Interviewer: A lone tryptophan sits on a helix in this binding site, which belongs to a SpoIIAA-like protein from Geothermobacter hydrogeniphilus. The binder is an antibody Fv.

The target is: MDLWFDEKNNIAYIVLTGTLNKDIVLEALESTINCDKYKNGMCRLWDLRNADFSELKSEDIMSIATKSCKLSSTVSEVNVAIVVKDDLDYGLSRMFQSYTNRTSQNMVFRTIEEAEQWLMEVG

The starting design is: VH: EVQLVESGGGLVQPGGSLRLSCAASGFTFSYSQMHWVRQAPGKGLEWVASIFVIFGDTYYADSVKGRFTISADTSKNTAYLQMNSLRAEDTAVYYCARANDGSVGDYGGMAYWGQGTLVTVSS VL: DIQMTQSPSSLSASVGDRVTITCRASQSIFHNLAWYQQKPGKAPKLLIYSARFLLSGVPSRFSGSRSGTDFTLTISSLQPEDFATYYCQQYADIPYTFGQGTKVEIK

Modelled complex:
């Protein structure tokens, strides 16, 4: 996991690579929120373009959605961008988005540039 | 280019059955979320059913639950709506629709629609 | 279930008028709202997603906004091709629900 912060634009960048499972995703979220450089109210951008979603199952997507909502409740609600490359990864990220739309602002993109534009425009 | 073509509409008596098809092309069908939306004559739009094709997870409006079944056949890139125990209030144009896969950065909502197929439930 | 209350149900306007259509969600949906245009005998056409973002190819005279659970579609200068029925739709939670529609007619 690579984690870095753009303090000027108030965005935390989370980069995951390799094969994902629910524990990797949830641990990354927890590590981000608890990092000293993470300021309450920072938006989050997940760069998953080099991540592999092929081992994730329906139950994993639901579990990630449920547990991420609980974990995120410990900080201010913010907009979250998810950036993916492959059609499978996009489809699964949209499924995740679908389960969280009522409780959070998650959006899925194909490029970093679109994600950054959206984060800055919805504030 | 994304195309959705509905078929299978027609006249059916109350209590009868009908199967609608939505032939899809121009995108990776297996990773898509597909919808059926209906519109009674002179009325507004009503969501009917959705499927996340990759896992086969299905969701239904209360008005059709137990009577309609959405399904997908990935070998044929086709979604189906099996309609049983049809009632006069099921008379509508039935559209299949697809959420965008994000290839052009437009997310959320139903970006692609078929032209619809008419179902008439009448004695 | 999340209900979408759309208003007005219809309006009459002239070419060049500013037109405003509103939807209210019965509970919080954040930005998970779409606006559609539908002409008679045609399928709906997505105009706006995420409350305010225009689909590629949609004219810039269309705009969307959000204030809490209140959502607005604005056409800044109505054109002849804009006479249609408009629907809002929430995609925050199943069942997905549409507003009742607003018919925009020529005066």
């Amino acid at each position: 996991m690579d984690l870095w912060f753009d303090e000027k634009n108030n965005i935390a960048y989370i980069v995951l690579t390799g094969t994902l499972n629910k524990d990797i995703v949830l641990e990354a979220l927890e590590s981000t929120i608890n990092c000293d450089k993470y300021k309450n109210g920072m938006c989050r951008l997940w760069d998953l373009r080099n991540a592999d979603f092929s081992e994730l199952k329906s139950e994993d997507i639901m579990s990630i959605a449920t547990k991420s909502c609980k974990l995120s409740s410990t900080v201010s609600e913010v907009n979250v961008a998810i950036v993916v490359k492959d059609d499978l990864d996009y489809g699964l990220s949209r499924m995740f988005q679908s389960y969280t739309n009522r409780t959070s602002q998650n959006m899925v993109f194909r490029t970093i540039e679109e994600a950054e534009q959206w984060l800055m425009e919805v504030g | 280019e994304v195309q959705l073509v509905e078929s299978g509409g027609g006249l059916v008596q109350p209590g009868g059955s009908l199967r609608l098809s939505c032939a899809a092309s121009g995108f990776t069908f297996s990773y898509s979320q597909m919808h059926w939306v209906r519109q009674a004559p002179g009325k507004g739009l009503e969501w009917v059913a959705s499927i996340f094709v990759i896992f086969g997870d299905t969701y239904y409006a209360d008005s059709v639950k137990g009577r309609f079944t959405i399904s997908a056949d990935t070998s044929k890139n086709t979604a189906y709506l099996q309609m049983n125990s049809l009632r006069a209030e099921d008379t509508a144009v039935y559209y299949c629709a697809r959420a965008n896969d994000g290839s052009v950065g437009d997310y959320g909502g139903m970006a692609y629609w078929g032209q619809g197929t008419l179902v008439t439930v009448s004695s | 279930d999340i209900q979408m209350t759309q208003s007005p149900s219809s309006l009459s306007a002239s070419v060049g008028d500013r037109v405003t259509i509103t939807c209210r969600a019965s509970q919080s949906i954040f930005h998970n709202l779409a606006w559609y245009q539908q002409k008679p005998g045609k399928a709906p056409k997505l105009l706006i997603y995420s409350a305010r973002f225009l689909l590629s190819g949609v004219p810039s005279r269309f705009s969307g906004s959000r204030s809490g659970t209140d959502f607005t579609l604005t056409i800044s200068s109505l054109q002849p091709e804009d006479f249609a029925t408009y629907y809002c739709q929430q995609y925050a939670d199943i069942p997905y629900t549409f507003g009742q529609g607003t018919k925009v007619e020529i005066k």

How should we read the results?

Designer: Structures and outcomes alike are a prediction model's expectations, and real binding may differ. HC and LC mark the antibody's heavy and light chains, each numbered sequentially. Unprefixed residues, like that tryptophan, W118, are the target's.

Interviewer: With LC R52I + LC P95L, is the design predicted to hold onto the target as well as before?

Designer: Yes, and even better, so both stay. In CDR-L2, LC R52 hydrogen-bonds to the E121 backbone, whereas isoleucine only grazes E121 and V122. LC 95 has no steady contact either way. Losing proline might relax CDR-L3, but neither replacement is tested alone.

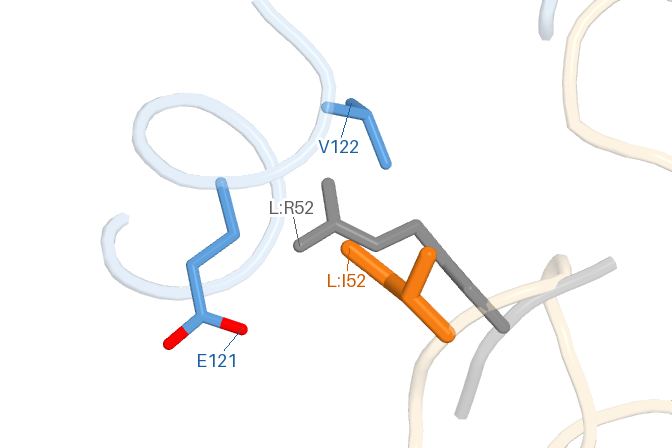
LC R52I beside E121 and V122, with the old side chain gray, the new one orange and target residues blue. Each close-up shows one of several predicted models, with close polar atoms joined by dashes; only those that persist from model to model count as bonds in the text.

Interviewer: Does LC N32L + HC S103W enhance predicted affinity over the best design so far?

Designer: No, it diminishes it. Leucine packs against N101, Q105 and M107 but cannot keep the asparagine's hydrogen bond to N101. The tryptophan merely brushes R110 and E114, where serine had no steady contact. The lost polar bond may matter, though the blame could be shared.

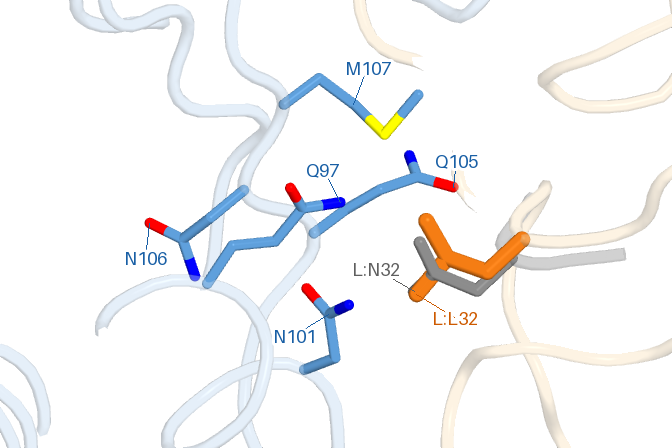
LC N32L with N101, Q105 and M107.

Interviewer: Should HC F52L + LC F53R go into affinity maturation?

Designer: No, the pair is predicted to undermine binding severely. HC F52 lies against M95 and S98, and LC F53 against W118, E121 and V122. With both rings gone, the model cannot place the antibody reliably. Lost aromatic packing is a plausible cause.

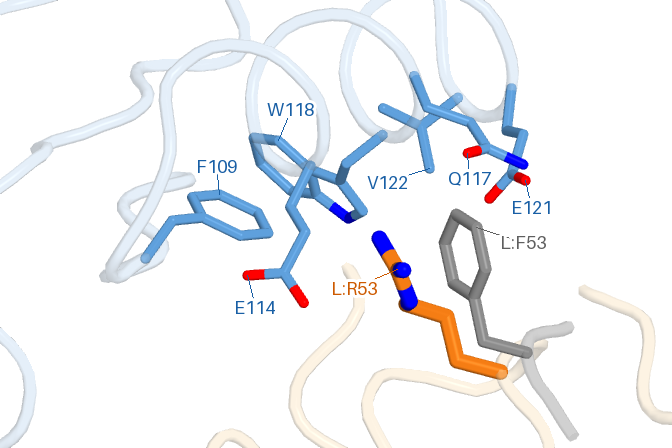
LC F53R with W118, E121 and V122.

Interviewer: Tell me whether HC T28G + HC D101N leaves predicted binding better or worse.

Designer: Worse. Glycine gives up the threonine's hydrogen bond and packing with D87. In CDR-H3, HC D101 makes backbone hydrogen bonds with Y90 and R110, while asparagine finds no steady contact. Either loss could be responsible.

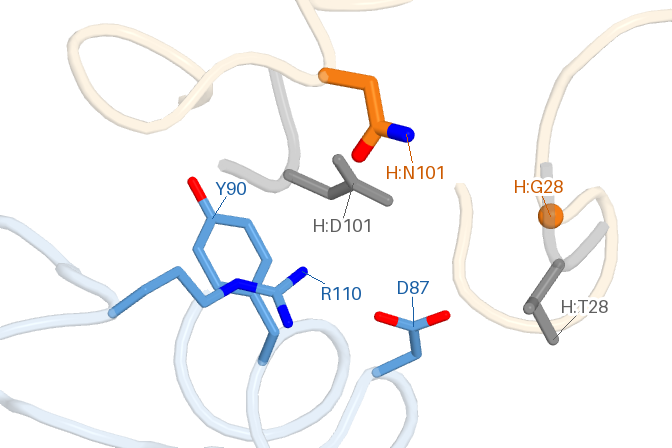
HC T28G + HC D101N with D87, Y90 and R110.

Interviewer: Verdict on HC Y31W?

Designer: Detrimental, in the model. Tryptophan covers D87 and L88 just as tyrosine does, so its extra bulk finds no new partner. HC D101 loses its backbone bond to Y90, but the light chain gains contacts, leaving the cause unclear.

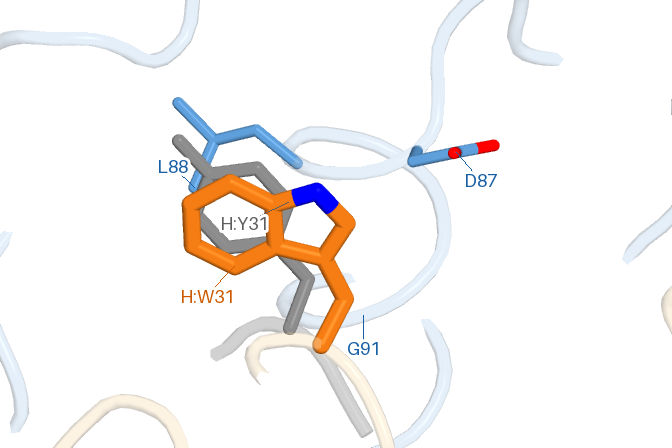
HC Y31W with D87, L88 and G91.

Interviewer: Characterise the effect of HC Q33E.

Designer: Favourable: predicted binding improves, and it stays. In CDR-H1, glutamine hardly reaches R94 and S98. Glutamate is about the same size but negative, and forms a salt bridge with R94, which probably explains the gain. HC Y107 also settles against Y90 and R110, although other backbone bonds to Y90 lapse.

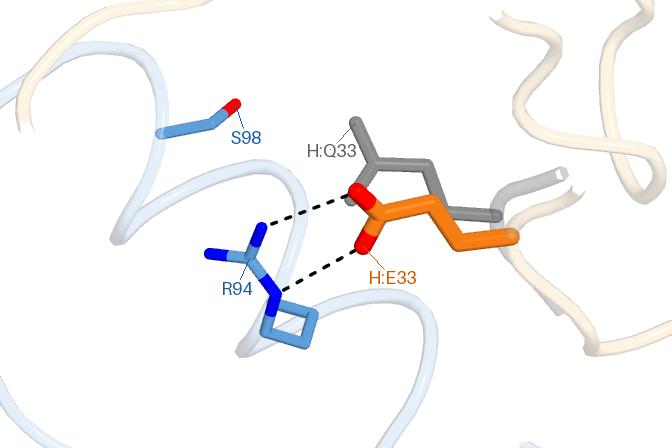
HC Q33E with R94 and S98.

Interviewer: Is the HC F52Y + LC I52V variant expected to hold on as well?

Designer: No, less well. Tyrosine keeps the phenylalanine's packing on M95 and adds a hydrogen bond to S98, while valine, like isoleucine, rests on E121. Elsewhere, LC S50 loses its bond to W118. A new hydrogen bond is no guarantee of improvement.

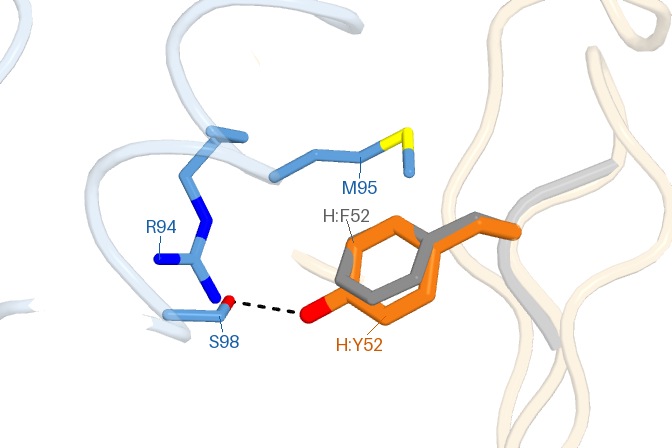
HC F52Y with R94, M95 and S98.

Interviewer: Does the step to LC Y91E + LC D93S enhance affinity?

Designer: Yes, by prediction, and both carry forward. In CDR-L3, serine trades the aspartate's salt bridge with R102 for a hydrogen bond. Glutamate, like the tyrosine before it, only skims N101. LC N32 gains a bond to the N101 backbone, so the benefit may be indirect.

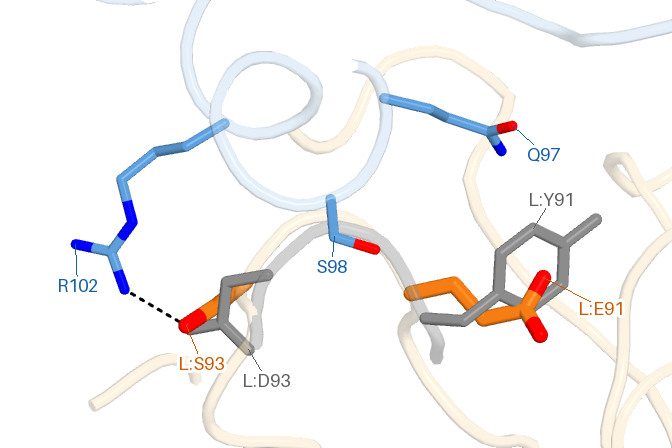
LC Y91E + LC D93S with Q97, S98 and R102.

Interviewer: Should HC V53I go into the maturation round?

Designer: It is optional, since predicted binding seems unaffected, and valine stays. Neither side chain has steady contact with the target, so the extra carbon probably has little to offer.

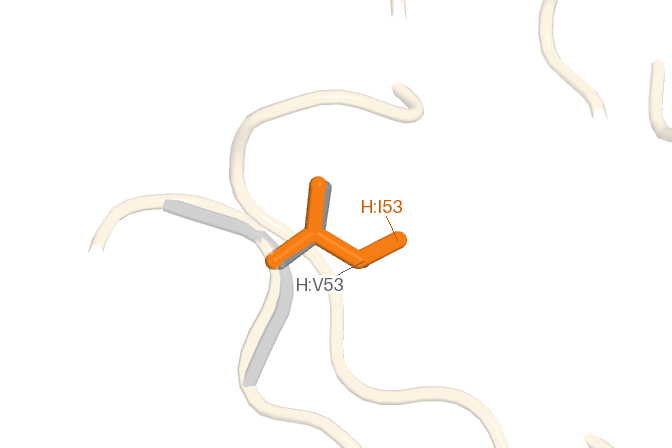
HC V53I, with no target residue near enough to draw.

Interviewer: Better or worse with HC D57Y?

Designer: Worse, the model says. This CDR-H2 aspartate hydrogen-bonds to S58 and Y99. Tyrosine packs on M95 and Y99 instead, and neighbouring HC Y59 loses its hold on Y99. Those target hydroxyls seem to suit a compact acceptor better than a large ring.

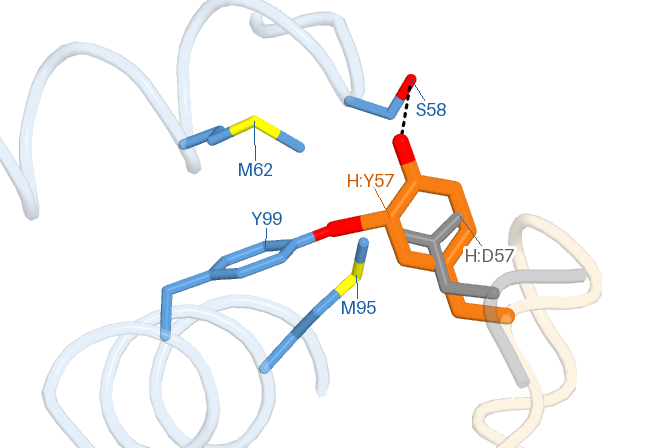
HC D57Y with S58, M95 and Y99.

Interviewer: Your verdict on HC F55Y?

Designer: Neutral in prediction, so phenylalanine stays. Both rings nestle against K57, S58, L92 and M95. The added hydroxyl bonds to the L56 backbone, but HC D57 loses its bond to Y99, and the effects may cancel.

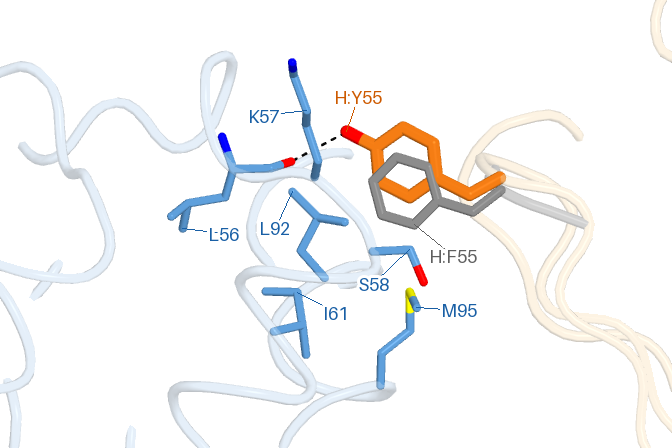
HC F55Y with L56, K57, S58, L92 and M95.

Interviewer: How would you characterise HC F52Y + HC D57S?

Designer: Unfavourable: modelled binding suffers. Tyrosine extends the ring's packing from M95 to R94 and S98, but serine scarcely reaches S58 and Y99, the aspartate's bonding partners. That fits a need for HC D57, though this step does not isolate it.

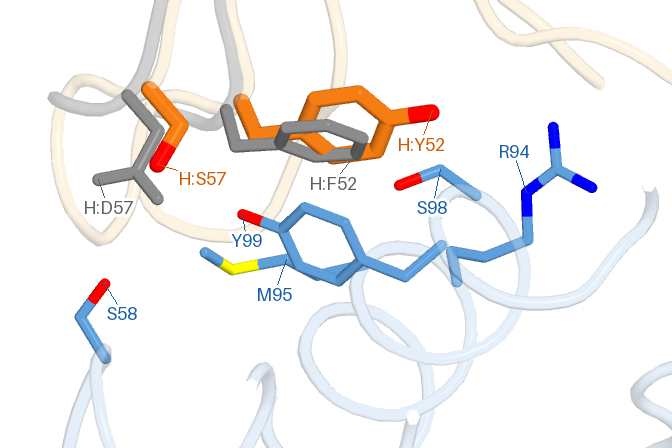
HC F52Y + HC D57S with S58, R94, M95, S98 and Y99.

Interviewer: Does HC N100H + LC H31Q hold on as well as the best design so far?

Designer: No, it is predicted to hold less well. Histidine makes a backbone hydrogen bond with Y90, which asparagine only grazes. Glutamine keeps LC H31's backbone bond to Q105 and its packing on Q105 and V122. These contacts don't explain the decline.

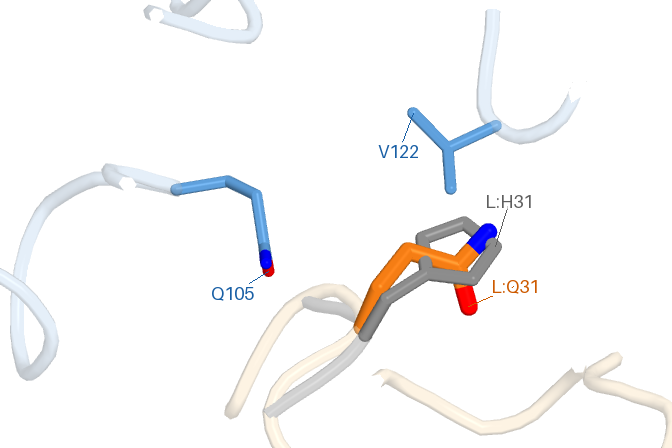
LC H31Q with Q105 and V122.

Interviewer: Does LC S93T show enhanced affinity?

Designer: No, predicted affinity is comparable, and serine stays. Threonine leans on R102 where serine hydrogen-bonds to it, apparently an even trade.

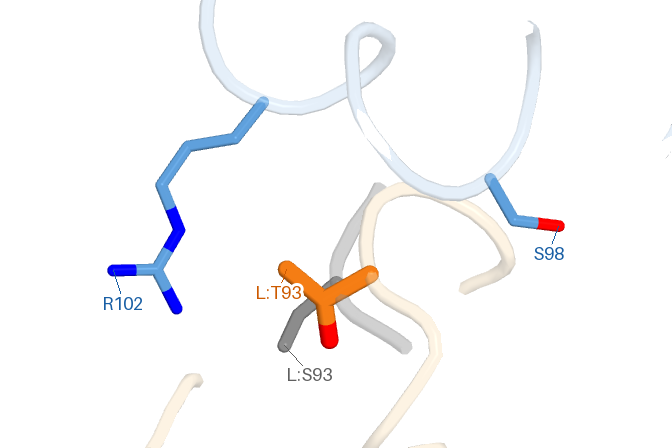
LC S93T with S98 and R102.

Interviewer: Should HC Y107E + LC A92Q be taken into maturation?

Designer: No, they are expected to weaken binding greatly. HC Y107 packs against Y90, M107 through R110, and E114, and hydrogen-bonds to E114 and the R110 backbone. Glutamate keeps only M107 and F109, and brings negative charge close to E114. Glutamine swaps LC A92's backbone pairing with R102 for contact with N101, to which LC N32 loses its bonds. Both sides probably suffer.

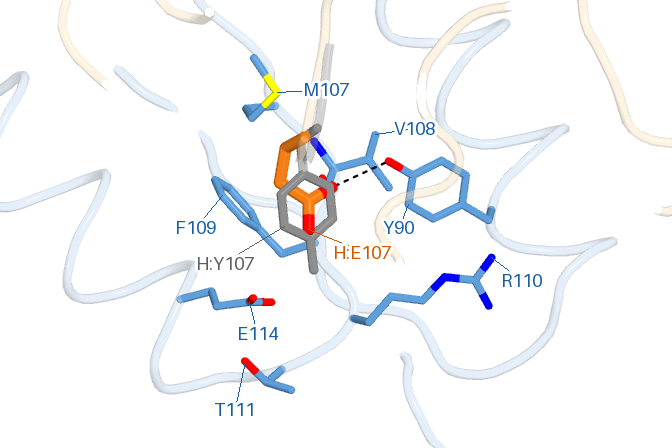
HC Y107E with Y90, M107, F109, R110 and E114.

Interviewer: Does HC N100G leave binding better or worse?

Designer: Better, as computed, so it stays. Asparagine and glycine both only brush Y90, and HC T28 and HC Y107 even lose some packing. Glycine may let CDR-H3 take a less strained shape, but the contacts don't show why it helps.

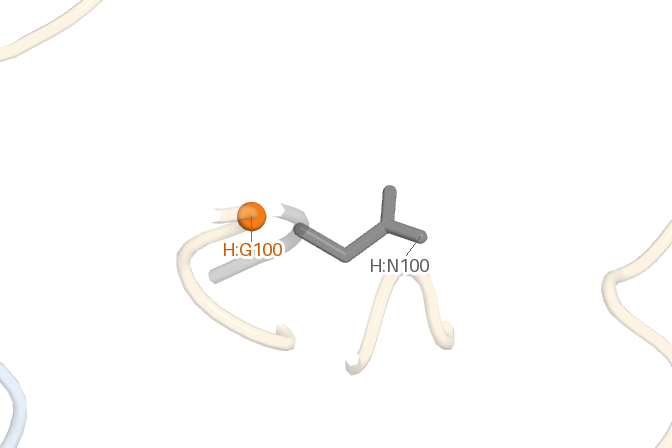
HC N100G, with no target residue close enough to show.

Interviewer: And the verdict on LC S93D?

Designer: Predicted neutral, so serine remains. Aspartate restores the salt bridge with R102 in place of serine's hydrogen bond, to no clear benefit. This suggests that LC Y91E drives the earlier paired gain, although the background has since changed.

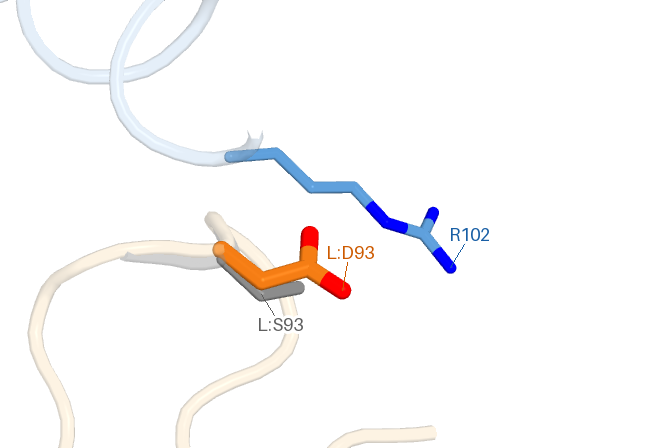
LC S93D with R102.

Interviewer: Which design comes out best overall?

Designer: The one carrying HC Q33E + HC N100G + LC R52I + LC Y91E + LC D93S + LC P95L. It is predicted to bind far better than the start, with a confidently modelled interface.

Its sequence is: VH: EVQLVESGGGLVQPGGSLRLSCAASGFTFSYSEMHWVRQAPGKGLEWVASIFVIFGDTYYADSVKGRFTISADTSKNTAYLQMNSLRAEDTAVYYCARAGDGSVGDYGGMAYWGQGTLVTVSS VL: DIQMTQSPSSLSASVGDRVTITCRASQSIFHNLAWYQQKPGKAPKLLIYSAIFLLSGVPSRFSGSRSGTDFTLTISSLQPEDFATYYCQQEASILYTFGQGTKVEIK

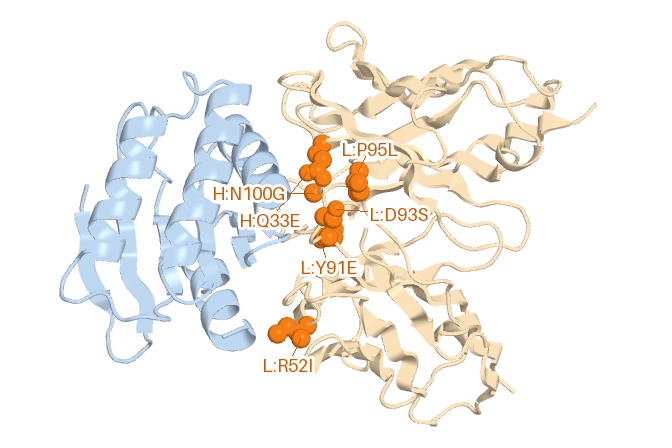
The whole final complex, target pale blue and binder pale orange, with side chains that differ from the start as orange spheres.

Interviewer: So what does this target want from a binder?

Designer: The predictions favour aromatic rings on its nonpolar patches: HC F52 on M95, phenylalanine or tyrosine at HC 55 on L92 and M95, HC Y31 on L88, HC Y107 across Y90, M107 and F109, and LC F53 on W118. Support for HC F52, HC Y107 and LC F53 comes from their contacts and from paired replacements only.

They also favour well-matched polar partners: glutamate at HC 33 for R94, aspartate at HC 57 for S58 and Y99, and probably HC T28 for D87, HC D101 near R110 and LC N32 for N101. Opposite R102, LC 93 accepts serine, threonine or aspartate. Glycine is preferred at HC 100, despite little direct contact.

They argue against larger rings at HC 31 and HC 57, and, less directly, against replacing the packing aromatics or placing an acid beside E114.